# Side-chain changes in a minibinder against staphylococcal single-stranded DNA-binding protein

The site on this single-stranded DNA-binding protein from Staphylococcus poses a mixed chemical problem. Its strands display aromatic rings among lysine, arginine and glutamate side chains, so a binder has to cover nonpolar surface while accommodating the charges beside it. All structures and binding outcomes here are computed predictions, not laboratory measurements.

Target sequence: MNNINHFQAVGIINRPPSFYEKEESYFVTFTVAVTREYLSKKQKPITDYLNCKAFGNIALQIHETIQEGITVAISGQIQTRRYIHNDEKRYATELLVSQISPIGAVTIESNTDEFNDE

Starting design, a helical minibinder of 84 residues: GEAEDERQAERLERLVERNGGELTRFEEQVADIYADAREKGDEELAARLLAELAKSNPDLAEMVARMSARAIKRVLRRRGVKVN

Structure prediction before any mutation:
Amino acid sequence: MNNINHFQAVGIINRPPSFYEKEESYFVTFTVAVTREYLSKKQKPITDYLNCKAFGNIALQIHETIQEGITVAISGQIQTRRYIHNDEKRYATELLVSQISPIGAVTIESNTDEFNDE
Amino acid sequence: GEAEDERQAERLERLVERNGGELTRFEEQVADIYADAREKGDEELAARLLAELAKSNPDLAEMVARMSARAIKRVLRRRGVKVN
Repeated sequence: MNNINHFQAVGIINRPPSFYEKEESYFVTFTVAVTREYLSKKQKPITDYLNCKAFGNIALQIHETIQEGITVAISGQIQTRRYIHNDEKRYATELLVSQISPIGAVTIESNTDEFNDE
Repeated sequence: GEAEDERQAERLERLVERNGGELTRFEEQVADIYADAREKGDEELAARLLAELAKSNPDLAEMVARMSARAIKRVLRRRGVKVN
């Protein structure tokens, strides 16, 4: 099939990820805060809070290495869950994260900031 | 008791059928850990797990919150999930 379902985002982990495990099953939920490039009509920032989840080894990686306050690049698949509420079909949209990387971090010590592409 | 647990299990099974006949992997894992948390009296973990479930299936979260841990595990076992 030639269907494409893929998302990418860069944003801030604004709270510690929530990690859950039982036996060899792992999952994690977290929010990535993405601020838009433009301001609201009232000249205030607009932030989207992306509800993300991950399973398995990626969830374990997130639990072990990703902390509140860092900027990350994420990618994965957009998923929906259909449910019936008051006899009407409803859809919840969820982001399944399959790749996550810190962004803006330099592996060299902090006093090399002037060598960034700026 | 057992009769009440079975009535609760039947209500959950009907909800699952209305929602397409299956629980997702996420829903199964959350419900499993939630039932364990309820049995251990870990109210904070139980509340967090219900909140997670409500983000994508609020009616399921409401139903699971009203069920005994035994009733939840009964449904999970019937659907092939290994539970205690």

Each design is made from the best one so far, called the parent, and is compared with it.

## T24E

Binder T24 lies in a loop and rests against target R81. With glutamate there, the design is a far poorer predicted binder, and the change is dropped. The model cannot place this binder with confidence, so no contacts explain why a seemingly complementary charge fails.

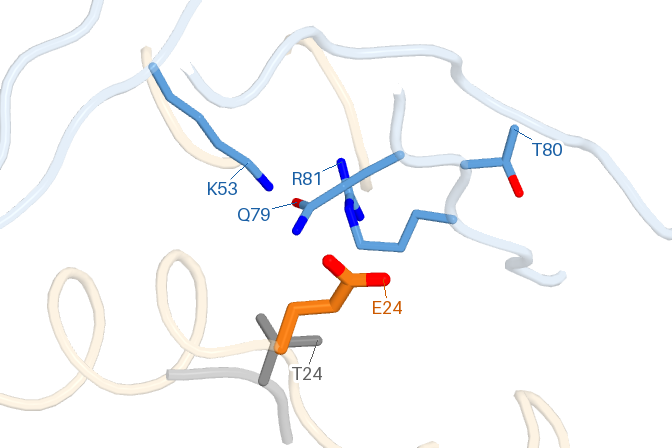
T24E near target K53, Q79, T80 and R81, with the old side chain gray, the new one orange and target residues blue. These views use one predicted model apiece and draw its polar contacts as dashes; some don't hold up in repeat predictions, and the text doesn't count them.

## R25M and E52I

Binder R25 in helix 2 grazes target F55, while E52 in helix 3 packs against and hydrogen-bonds to target Y20 and T29. By the model, the design is far less likely to bind, and the parent stays. No reliable binding geometry emerges. Isoleucine cannot form the glutamate's hydrogen bonds, a plausible cost, but R25M may also contribute.

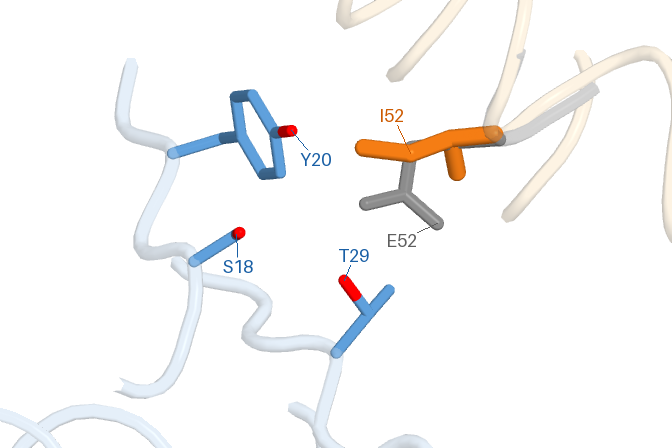
E52I, overlaid on the parent's pose, with target S18, Y20 and T29.

## Q29M and S56H

Binder Q29 in helix 2 touches target F27, and S56 in helix 3 hydrogen-bonds to target E94. The design is a better predicted binder and becomes the parent. M29 spreads over target S25, Y26, F27 and F55, while H56 hydrogen-bonds to target K53, R81 and E94. Binder E22, T24 and E27 lose their contacts with target R81. Broader nonpolar packing, the new polar network or both may outweigh that loss.

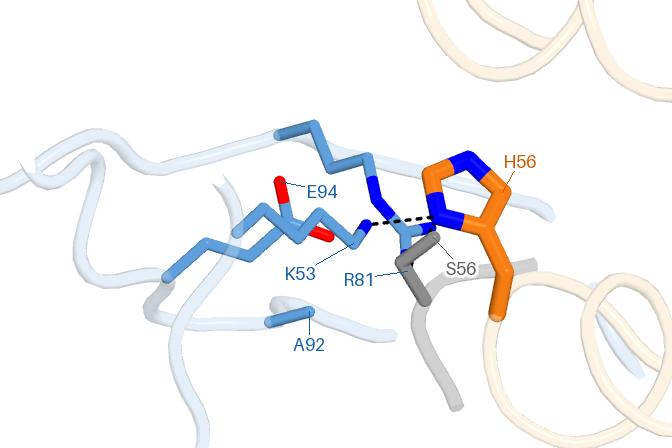
S56H with target K53, R81, A92 and E94.

## H56R

Binder H56 links target K53, R81 and E94. Arginine in its place is far inferior by the score, so histidine stays. R56 forms a salt bridge with target E94 but gives up the bonds to K53 and R81. A long, positive side chain probably suits these basic neighbors less well than a compact, largely neutral one.

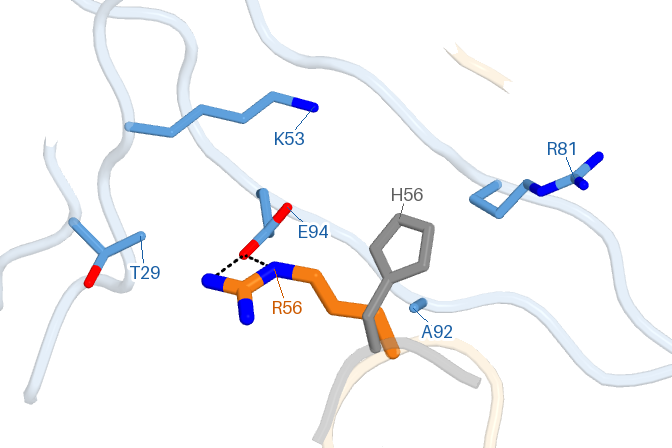
H56R with target T29, K53, R81, A92 and E94.

## I33L and L45F

Binder I33 in helix 2 lies against target E21 and K22, and L45 in helix 3 against target Y20. Together the changes give a much poorer predicted binder, and neither is kept. Both new side chains touch target Y20, while binder E52 loses its hydrogen bond to that tyrosine and its packing on target T29. Crowding around the tyrosine may be responsible, through either change.

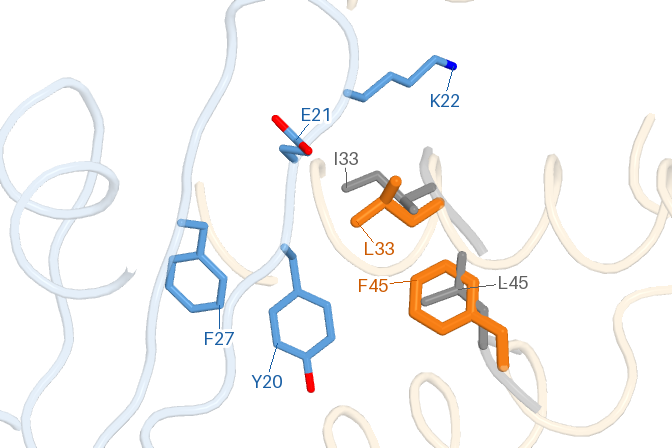
I33L and L45F with target Y20, E21, K22 and F27.

## R18D

In helix 1, binder R18 forms a salt bridge with target D87, contacts I84 and makes a backbone hydrogen bond to R82. The aspartate design is less likely to bind, by the model, and is set aside. D18 only brushes target R82 and I84, and binder N19 loses its hydrogen bond to the I84 backbone. A short, acidic side chain is presumably a poor neighbor for target D87.

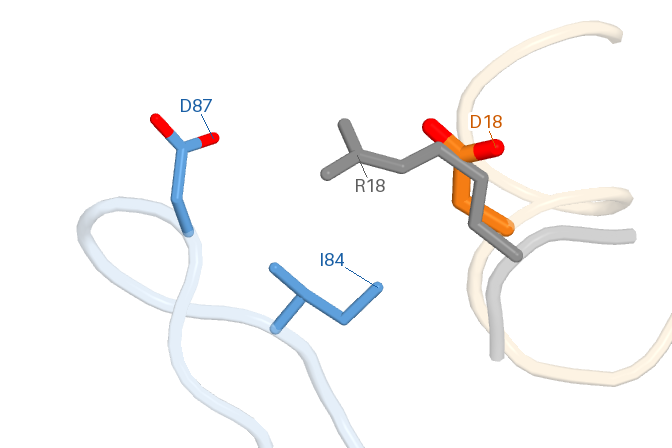
R18D with target I84 and D87.

## V30A and N57F

Binder V30 in helix 2 contacts target F27, and N57, in the loop after helix 3, contacts target Y83. This pair is superior by the score and is carried forward. A30 makes only marginal contact with target F27, whereas F57 lies against both R81 and Y83. Binder N19, E22 and E27 regain polar contacts with target R81, although binder R18 loses its salt bridge. An aromatic ring suits arginine and tyrosine surfaces, but the smaller alanine may also help the helix settle.

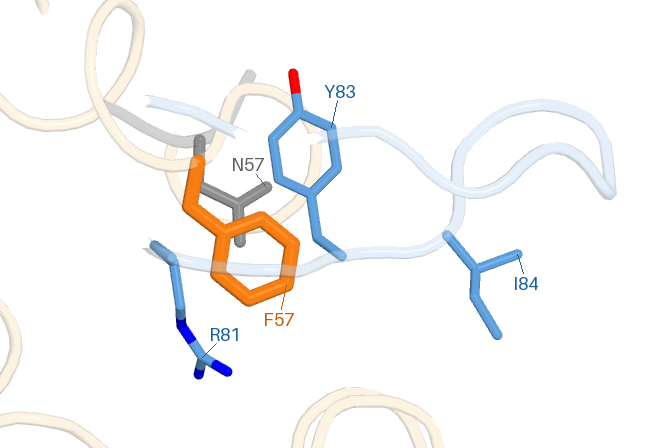
N57F with target R81, Y83 and I84.

## I33F

In this parent, binder I33 touches target Y20, E21 and K22. Phenylalanine makes a better predicted binder, which becomes the parent. F33 keeps those contacts and extends to target S25 and F27, and binder L49 now reaches F27 too. The ring appears to fill the space between the target's aromatic residues, outweighing a lost salt bridge from binder D36 to target K22.

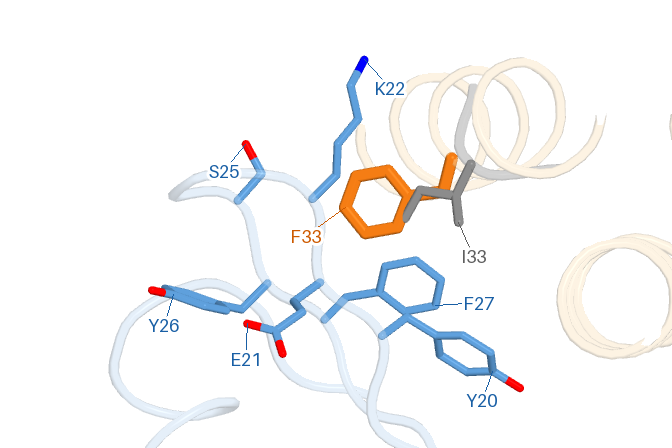
I33F with target Y20, E21, K22, S25, Y26 and F27.

## L49F

Binder L49 in helix 3 meets target Y20 and F27. The model rates the phenylalanine design much less likely to bind, and leucine is retained. F49 touches only target Y20, and binder M29, F33 and R48 each lose some packing. The larger ring probably displaces neighbors in a well-filled patch.

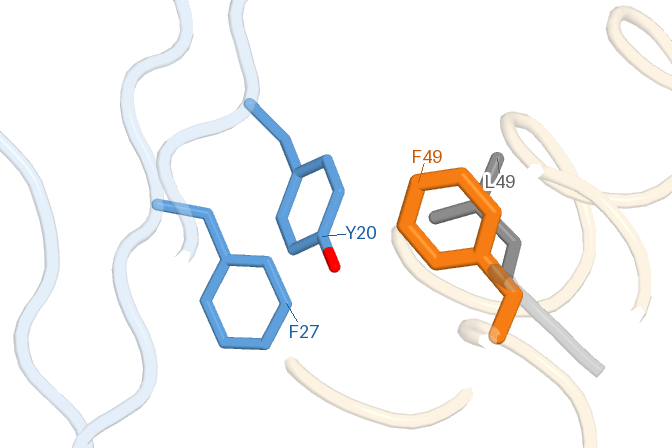
L49F with target Y20 and F27.

## R18H and E27M

Binder R18 now only skims target I84, while E27 in helix 2 forms a salt bridge with target R81. By the score the design is far inferior, and the parent stands. H18 packs against target I84 and M27 against R81, but the salt bridge is gone, as are the backbone hydrogen bonds from binder N19 and E22 to that arginine. Loss of this polar network is a likely cause, though the two changes are not tested separately.

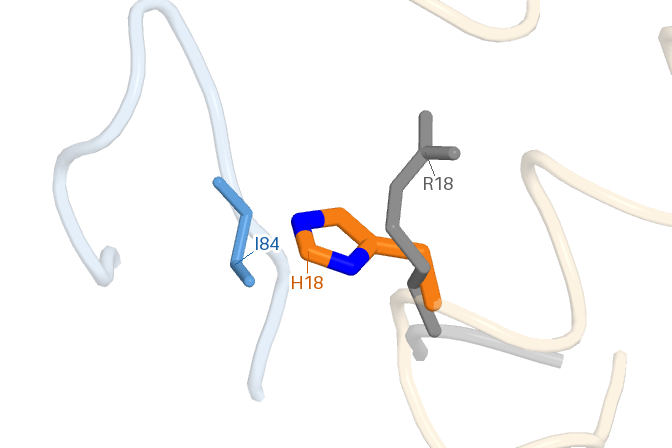
R18H with target I84.

## A30M

Binder A30 sits against target F27 in the current parent. Methionine yields a far poorer predicted binder and is not kept. M30 still touches target F27, but binder M29 and F33 both lose contact with it. The long side chain seems to obstruct its neighbors, whereas alanine leaves them room.

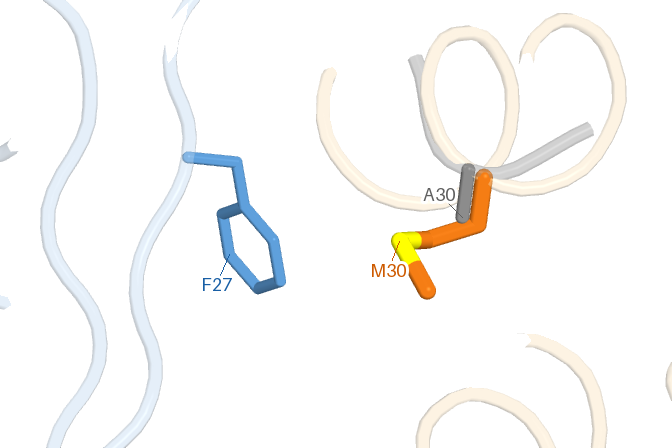
A30M with target F27.

## R48K and E52V

In helix 3, binder R48 leans on target Y20, and E52 hydrogen-bonds to target Y20 and T29. The design is inferior by the score, and both changes are dropped. K48 and V52 each touch target Y20, but valine makes no hydrogen bonds there and does not reach T29. That loss is the likelier explanation, although an effect of R48K cannot be excluded.

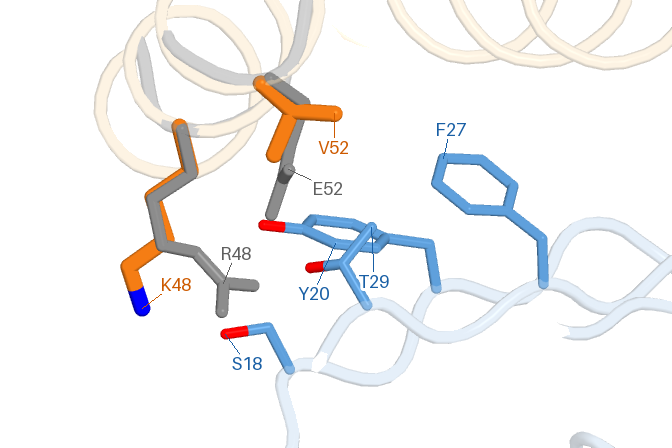
E52V and R48K with target S18, Y20, F27 and T29.

## F33M

Binder F33 spans target Y20, E21, K22, S25 and F27. With methionine, the design is less likely to bind, by the model, so phenylalanine stays. M33 keeps most of these contacts but misses target S25. Target K22 regains its salt bridge with binder D36, yet also lies near the like charge of binder K73. A flexible chain may fill this space less well than a flat ring.

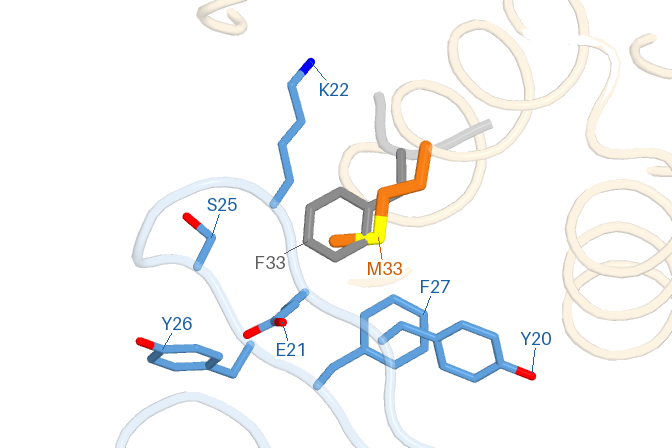
F33M with target Y20, E21, K22, S25, Y26 and F27.

## D32S and F33I

Binder D32 in helix 2 forms a salt bridge with target K22, and adjacent F33 reaches across to target Y20 and F27. The result is a poorer predicted binder, leaving the parent in place. S32 hydrogen-bonds to target K22, I33 touches only that lysine, and binder L49 loses target F27. The reduced packing agrees with the earlier preference for phenylalanine, and D32S may add to the cost.

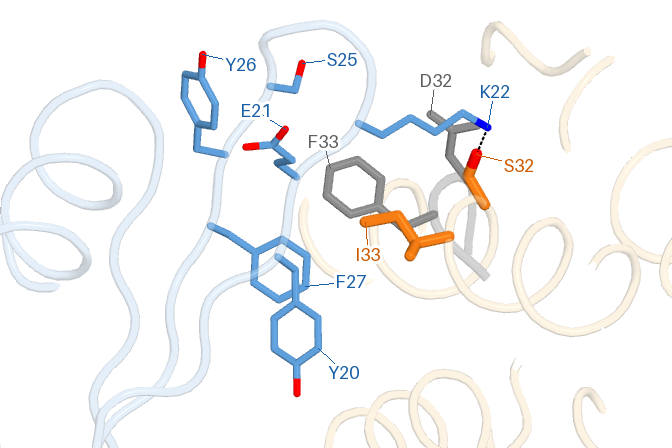
F33I and D32S with target Y20, E21, K22, S25, Y26 and F27.

## P58W

Binder P58, at the start of helix 4, rests on target Y83. The tryptophan design is about level with the parent by the score, and proline is retained. W58 contacts the same tyrosine and gains no other partner, suggesting that its extra surface goes largely unused.

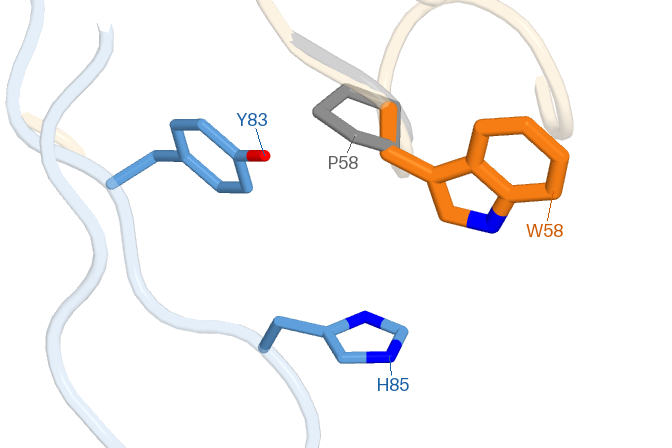
P58W with target Y83 and H85.

## K55N

Binder K55 in helix 3 makes glancing contact with target A92. By the model, the asparagine design is about as likely to bind, and the parent is kept. N55 has no persistent target contact, so this position probably contributes little to the interface.

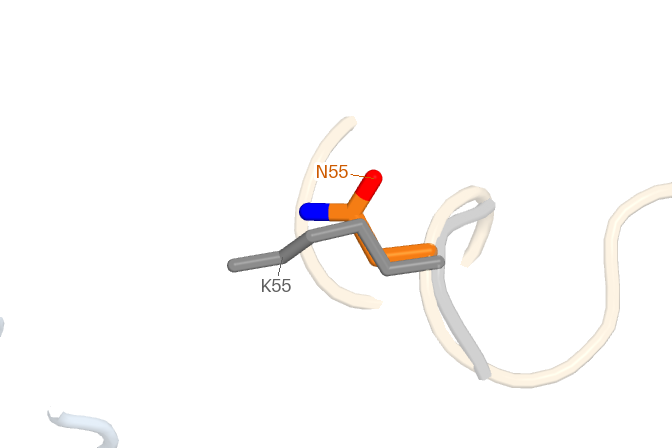
K55N, with no target residue close enough to be drawn.

## The final design and what the predictions favor

The best design carries Q29M, V30A, I33F, S56H and N57F. It is a far better predicted binder than the start, and its interface is modelled with confidence.

Final sequence: GEAEDERQAERLERLVERNGGELTRFEEMAADFYADAREKGDEELAARLLAELAKHFPDLAEMVARMSARAIKRVLRRRGVKVN

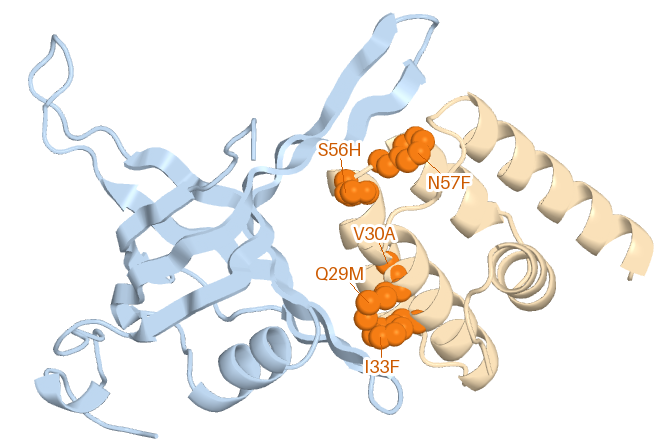
The final complex, with the target pale blue, the binder pale orange and the side chains that differ from the start as orange spheres.

The predictions favor closely fitted nonpolar side chains over target Y20, F27 and F55, supplied by binder F26, M29, F33, L45 and L49. The aromatic ring at binder position 33 has the clearest support, since the other retained changes arrive in pairs. More bulk is not a general remedy: alanine is preferred to methionine at position 30, and leucine to phenylalanine at 49.

Around this patch, the favored designs supply matched polar partners. Binder E52 hydrogen-bonds to target Y20 and T29, binder D32 pairs with target K22, and binder H56 bonds to target E94. Target R81 is held by binder E27, the backbones of N19 and E22, and the ring of F57. Binder positions 55 and 58 tolerate the changes tried. The predictions argue against arginine at binder position 56, acidic residues at 18 and 24 and, on the evidence of paired changes, nonpolar replacements for the glutamates at 27 and 52.